Reshaping a minibinder against the chaperone SycN

The starting design is a 73-residue minibinder that lays its third strand alongside a strand of its target, the type III secretion chaperone SycN from Lampropedia aestuarii. Nothing here has been tested at the bench: all structures and effects on binding are computed.

Target sequence: MSLEQALTELGQNIQLEISPAQAAQGLQLRLDSQARLGIAAHETHVRVHISHPVQAYETSPLLLRALKQDTMASGDALIQHGWFEQDAQDWFVQAIQIPLEQINATRLLQAIDLLMSRFELLRAS

Starting binder: GKLTIRAFEDDDGKLHVTAEYDDDDDDENLMFLFLIKKIGPNTLEVTAIVLRIDDDGDDFEVVAEKTEIFELQ

Computed backbone of the complex, before any changes:
Amino acid sequence: MSLEQALTELGQNIQLEISPAQAAQGLQLRLDSQARLGIAAHETHVRVHISHPVQAYETSPLLLRALKQDTMASGDALIQHGWFEQDAQDWFVQAIQIPLEQINATRLLQAIDLLMSRFELLRAS
Amino acid sequence: GKLTIRAFEDDDGKLHVTAEYDDDDDDENLMFLFLIKKIGPNTLEVTAIVLRIDDDGDDFEVVAEKTEIFELQ
Repeated sequence: MSLEQALTELGQNIQLEISPAQAAQGLQLRLDSQARLGIAAHETHVRVHISHPVQAYETSPLLLRALKQDTMASGDALIQHGWFEQDAQDWFVQAIQIPLEQINATRLLQAIDLLMSRFELLRAS
Repeated sequence: GKLTIRAFEDDDGKLHVTAEYDDDDDDENLMFLFLIKKIGPNTLEVTAIVLRIDDDGDDFEVVAEKTEIFELQ
């Protein structure tokens, strides 16, 4: 299934109309929590990422906690943790890469749910 | 341009990650995105991504990307 088709089906699952033009570019959404969801292809993988607005002092503690919570197994869904700053706003980022040949709406939904729940756990601890 | 990544853990256990990008064009609209993944008990996979953001802040271009493996003490 192509990324464009998977994004169209994803939109139906979350009750959002994603135009063919939007699906061809990838997906960028602002969520109710002020988080930003991004889904884009790069080479042989699709990167699903969620960026959360944070205070600058929160970034290092969040990163250290996230790295301590990561499993050391060679599991399929290792989460990348990161950060960036844009327009004087700091963002904490969590991302997962999915091989392009494995992409469908279900895998995208699972990735989104995983990243959202991992951030909730990360911030609560 | 050349992208160089440095990463180390200090005595307090804090992780320090920095990157330098030698940009021949002196581009002002560059941003650094760091992505870190633990791939072993003392091993980190660090990716630094240099992004150019256009004037509207809506579009970005990946200018450079480098992934390096770091062993922590």

The binder's F34 and L35 sit mid-strand, followed by I36. F34 and I36 form backbone hydrogen bonds with the target's W83 and H81, while L35 rests against the target's R47, Q80 and V93. Each candidate below makes replacements in the parent, the best binder so far.

What does K to A at position 66 do? This fifth-strand lysine has no lasting contact with the target. Predicted affinity increases, and the candidate becomes the parent. Alanine makes no lasting contact either, so the contacts leave the gain unexplained.

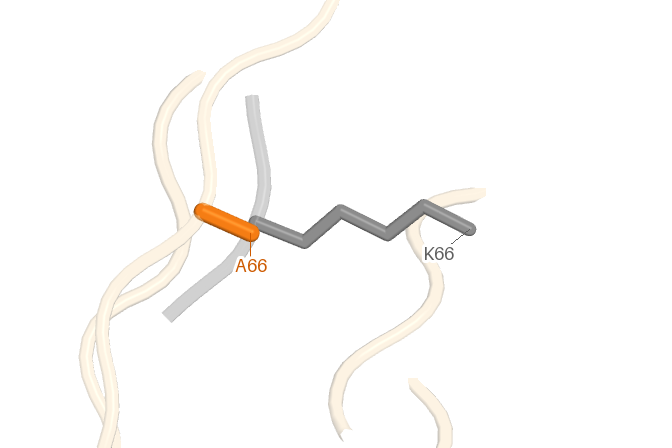
K to A at position 66, with the old side chain gray and the new one orange; target residues, blue in these close-ups, are too distant to appear. In every panel, a dashed line is a polar contact in that particular model; a bond that most other predictions lack is treated as absent in the text.

How about I to L at position 36, which lies against the target's L63, L67 and W83? The modelled interface deteriorates. Leucine keeps the same partners, but contacts shift elsewhere, and the separation of binder E65 from target H42 may contribute.

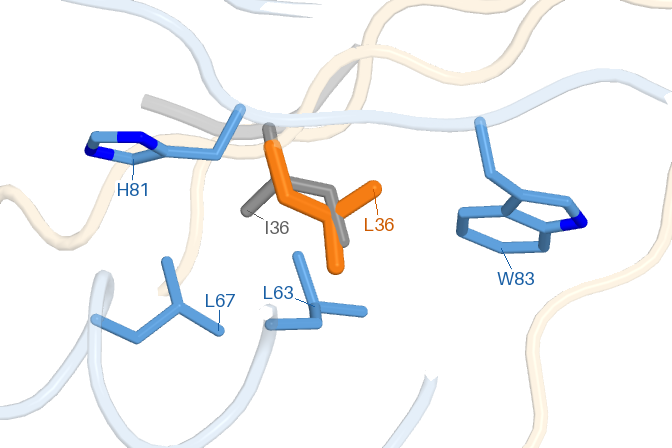
I to L at position 36, beside target L63, L67, H81 and W83.

What follows from K to R at position 38 and G to R at position 57? K38 bonds to the backbone of target L67, and the loop residue G57 grazes target Q86. Predicted affinity decreases. R38 keeps the bond and R57 finds no steady partner, leaving no clear cause.

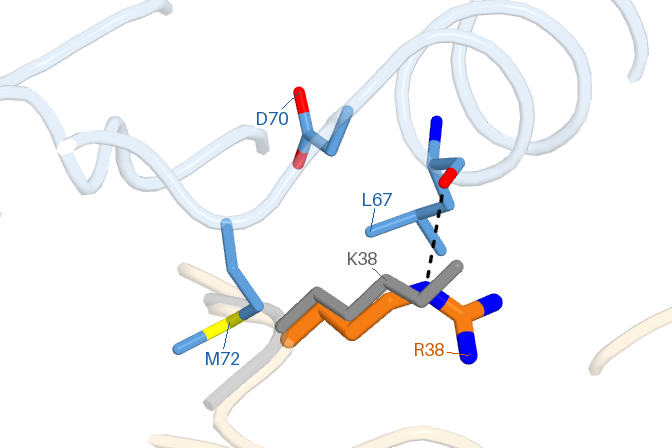
K to R at position 38, near target L67, D70 and M72.

What about L to D at position 35, I to Y at position 36 and K to M at position 37? The old residues touch target V93, W83 and L78, respectively, among others. The set is predicted to destabilize the complex severely, and no reliable pose emerges. A charge and a bulky ring may both fit poorly into these hydrophobic contacts.

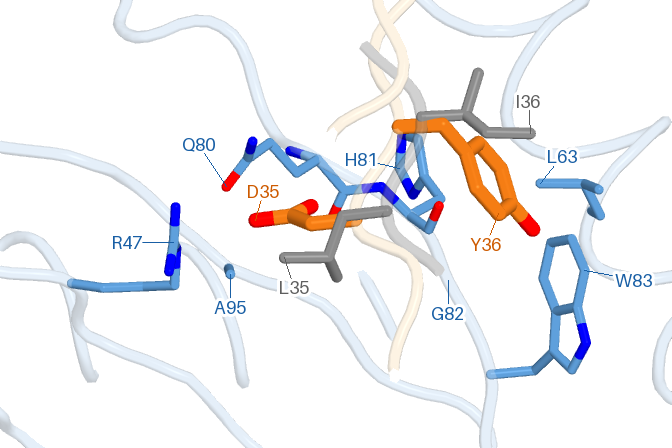
L to D at position 35 and I to Y at position 36, overlaid on the parent's pose near target R47, Q80 and W83.

How do K to E at position 37 and E to D at position 45 fare? K37 leans on target L78 and Q80, and E45 brushes that same Q80. Predicted affinity decreases. E37 keeps the packing while D45 loses touch; the charge reversal may be unfavorable here.

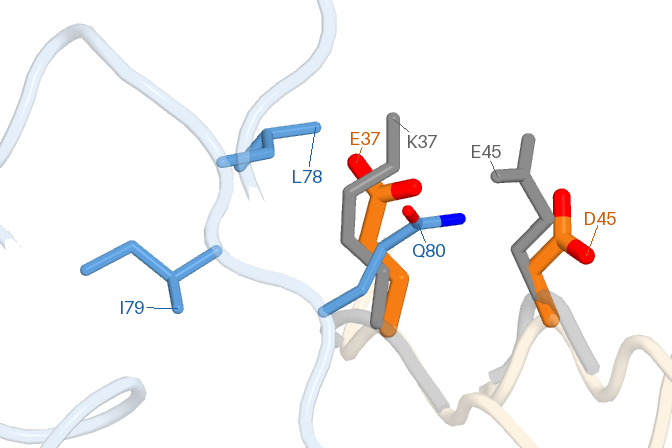
K to E at position 37 and E to D at position 45, with target L78, I79 and Q80.

What happens with L to M at position 33, F to M at position 34 and I to L at position 36? L33 touches target F84, F34 target W83, and I36 target L63, L67 and W83. The modelled interface improves greatly, and all three are carried forward. The pose shifts: M33 also reaches target H49 and V93, and binder K37 forms a salt bridge with target D70. Since L36 alone was unfavorable, the flexible methionines may be what lets the strand settle differently.

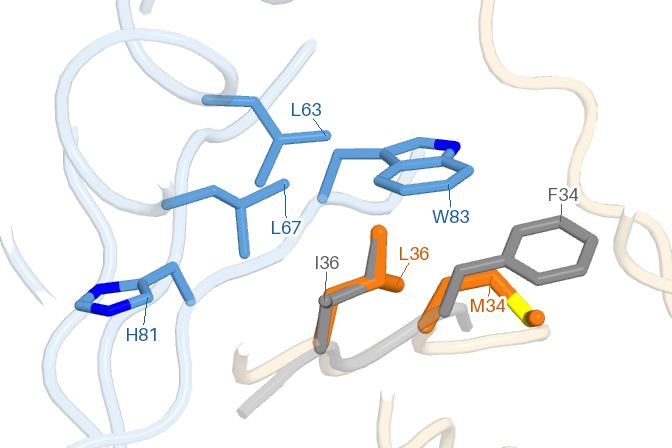
I to L at position 36 and F to M at position 34, against target L63, L67, H81 and W83.

What comes of L to R at position 15, M to D at position 33, K to R at position 37 and G to K at position 40? L15 and G40 skim target L67 and T71, while M33 and K37 hold the contacts just described. Predicted affinity decreases sharply, with no dependable pose. Placing aspartate against target F84 and V93 is one plausible cause.

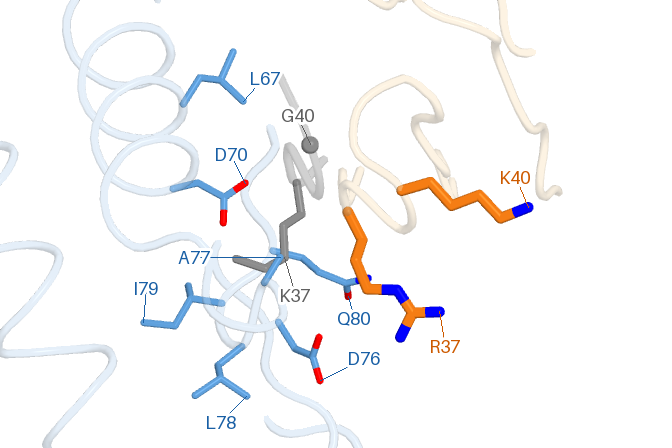
K to R at position 37 and G to K at position 40, near target D70, D76 and A77.

What about M to V at position 31, K to R at position 38, D to E at position 58 and V to P at position 62? M31 touches target F84 and Q86, and K38 target L67, D70 and T71; D58 and V62 graze target Q28 and H42. The combination is predicted to stabilize the complex and becomes the parent. E58 forms a salt bridge with target R30, and the backbone of binder G57 bonds to target R36 and Q86. Glutamate's longer reach may anchor the loop, though its effect is not isolated.

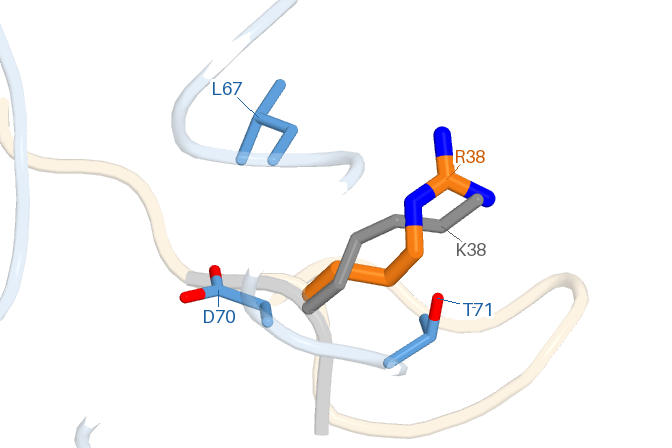
K to R at position 38, beside target L67, D70 and T71.

How does the binder respond to E to D at position 45, I to A at position 49, F to L at position 60 and E to A at position 65? E45 brushes target Q80, I49 and E65 engage target R47, and F60 lies on target R36, F84 and Q86. The modelled interface deteriorates badly, leaving no trustworthy pose. Every side chain shrinks, probably removing packing along with E65's salt bridge.

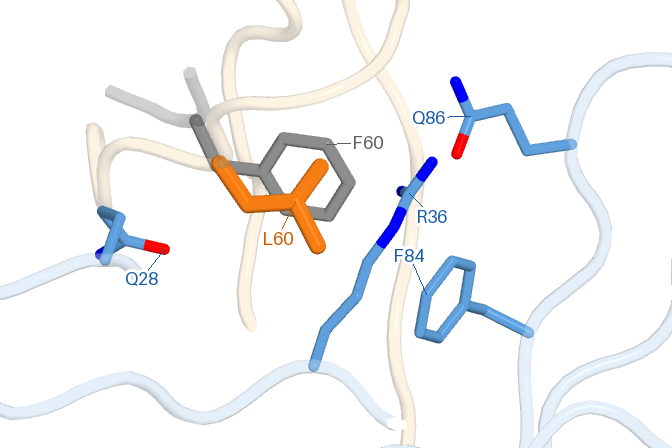
F to L at position 60, with target Q28, R36, F84 and Q86.

What if two starting residues return, through L to I at position 36 and R to K at position 38? L36 contacts target L63, L67 and W83, and R38 target D70 and T71. Predicted affinity decreases. I36 misses target L63, and binder K37 loses its salt bridge, suggesting that leucine's shape better suits the shifted pose.

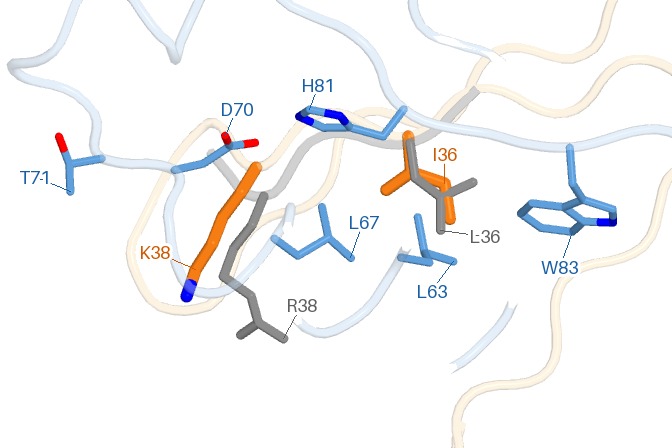
L to I at position 36 and R to K at position 38, near target L63, L67, D70 and W83.

What is the effect of V to L at position 17, E to N at position 58 and F to I at position 60? V17 touches target W83, E58 pairs with target R30, and F60 covers target R36, F84 and Q86. Predicted affinity decreases steeply. Those contacts disappear, as do binder G57's hydrogen bonds, so losing both charge and ring may unseat the loop.

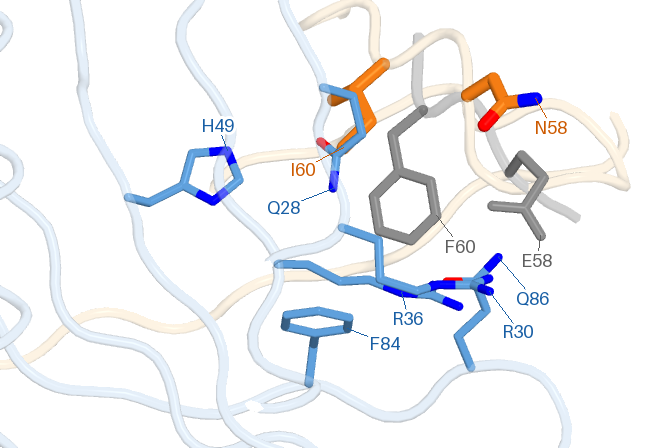
F to I at position 60 and E to N at position 58, near target Q28, R30, R36 and F84.

How about K to M at position 37 with F to Y at position 60? K37 bridges to target D70, and F60 rests on target R36, F84 and Q86. The pair is predicted to destabilize the complex. Y60 adds hydrogen bonds to target R36 and Q86, but neutral M37 moves to target L78, I79 and Q80. The lost salt bridge may outweigh the gains.

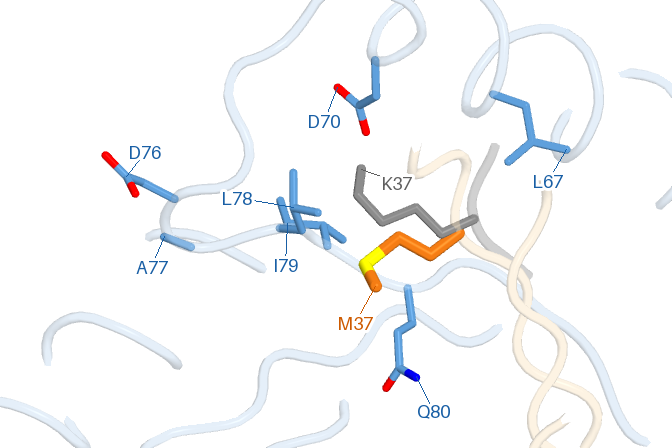
K to M at position 37, with target D70, L78, I79 and Q80.

What do M to Y at position 34, L to W at position 36 and T to Y at position 47 do? M34 and L36 pair with the backbone of target W83 and H81, and T47 bonds to target Q80. The modelled interface deteriorates greatly. In a different pose, Y34 takes over the bond to target H81 and W36 meets target L67 and T71, as though the large rings push the strand out of register.

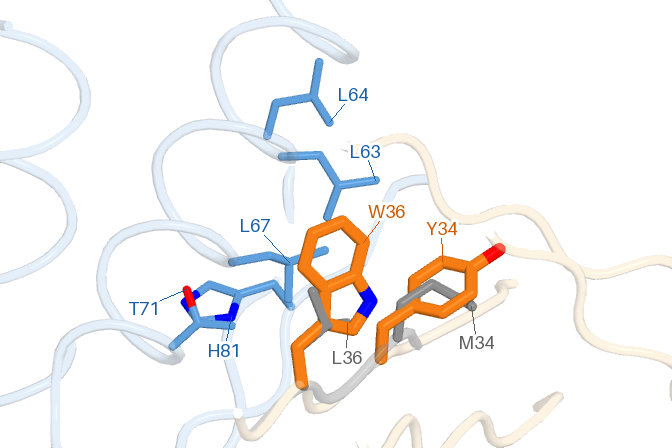
L to W at position 36 and M to Y at position 34, with the parent overlaid on the new pose near target L63, L67, T71 and H81.

And M to L at position 34 alone, where methionine lies against target W83? Predicted affinity decreases. Leucine retains both the packing and the backbone bond, so the contacts offer no explanation, although an unbranched chain may fit the ring more closely.

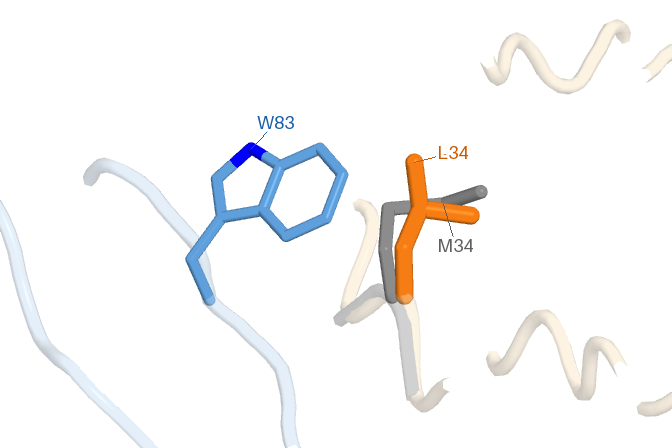
M to L at position 34, against target W83.

What results from M to Q at position 34 and L to M at position 35? M34 sits on target W83, and L35 on target Q80, V93 and A95. These replacements are predicted to destabilize the complex strongly, and the binder cannot be placed with confidence. A polar amide may be a poor substitute in hydrophobic packing, but M35 could share the blame.

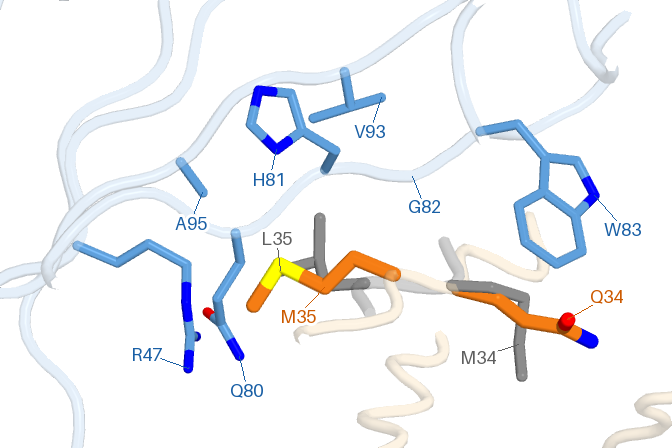
M to Q at position 34 and L to M at position 35, overlaid on the parent's pose near target Q80, W83 and V93.

How do R to K at position 38 and I to A at position 53 fare? R38 touches target D70 and T71, while I53 grazes target Q86. The modelled interface improves, giving a new parent. K38 keeps the backbone bond to target D70 and regains packing on target L67, while A53 stays peripheral. That packing may help, though either replacement could be responsible.

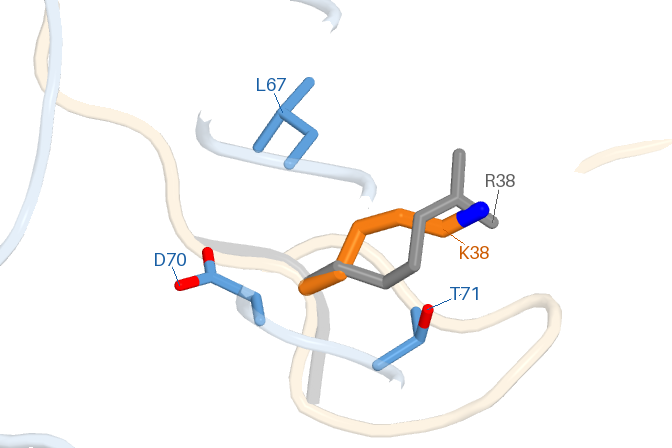
R to K at position 38, beside target L67, D70 and T71.

What about V to I at position 17 and L to W at position 44, which touch target W83 and L67, respectively? Predicted affinity decreases by a wide margin. I17 loses contact, W44 meets target T71 instead, and binder K38 lets go of target L67 and D70. The added bulk may pry the binder from this helix.

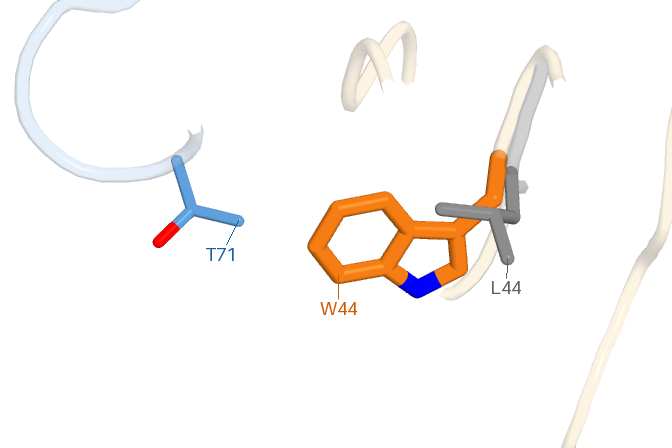
L to W at position 44 near target T71, with the parent overlaid on the new pose.

What happens with I to L at position 5, M to F at position 34, D to N at position 59 and F to L at position 60? I5 has no steady partner, M34 touches target W83, D59 target Q28, and F60 target R36, F84 and Q86. The modelled interface deteriorates. F34 keeps its contacts, but N59 loosens, L60 misses target R36 and Q86, and binder K38 leaves the helix. Reduced packing is a likely cause.

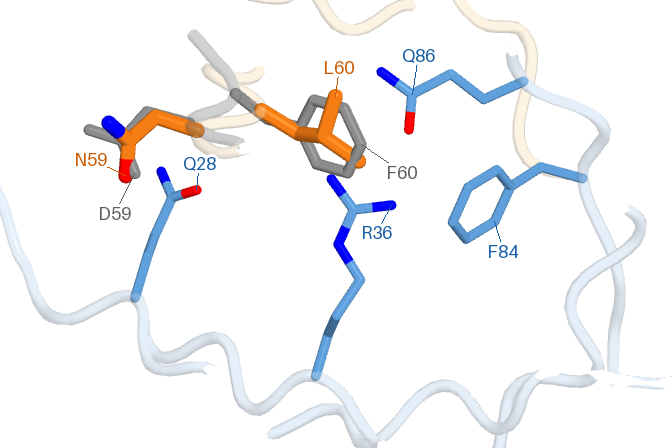
F to L at position 60 and D to N at position 59, with target Q28, R36, F84 and Q86.

What follows from L to F at position 15 and L to W at position 35? L15 skims target L67, and L35 nestles against target Q80, V93 and A95. Predicted affinity decreases drastically, and no convincing pose is found. Tryptophan may be too large for leucine's site.

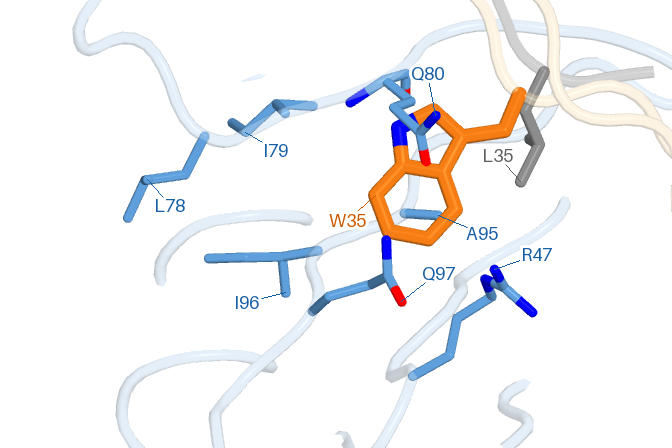
L to W at position 35, overlaid on the parent's pose near target R47, Q80 and A95.

The best design overall is the candidate that introduced A53 and restored K38. It also carries V31, M33, M34, L36, E58, P62 and A66. Its interface is modelled with confidence, and its predicted affinity is far above that of the start.

Final binder: GKLTIRAFEDDDGKLHVTAEYDDDDDDENLVFMMLLKKIGPNTLEVTAIVLRADDDGEDFEPVAEATEIFELQ

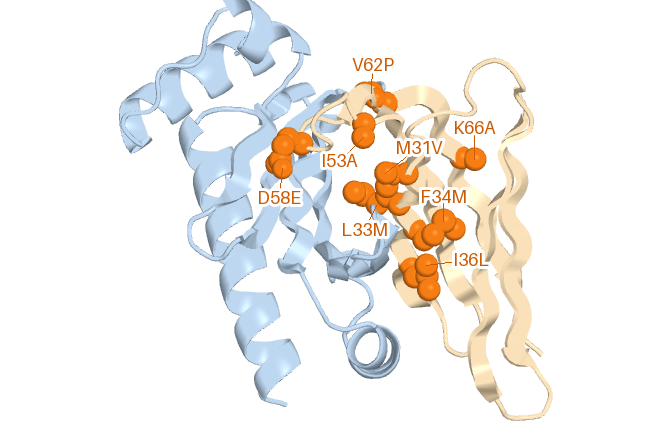
The final complex, with the target pale blue, the binder pale orange and side chains that differ from the start as orange spheres.

For this target, the predictions favor a binder strand that pairs its backbone with target H81 and W83 and carries medium-sized hydrophobic side chains: methionines at positions 33 and 34, leucine at 35 and, alongside those methionines, leucine at 36. Lysine at 37 supplies a salt bridge to target D70, while binder K38 and L44 rest on the helix around target L67, and binder V17 supports the packing on target W83.

Beyond that strand, they favor glutamate at position 58 facing target R30, phenylalanine at 60 across target R36, F84 and Q86, and keeping binder I49 and E65 beside target R47. The changes to avoid, mostly seen in combinations, are polar or charged residues at positions 33 to 35, large rings at 34 to 36 or 44, loss of the positive charge at 37, and smaller side chains at 60.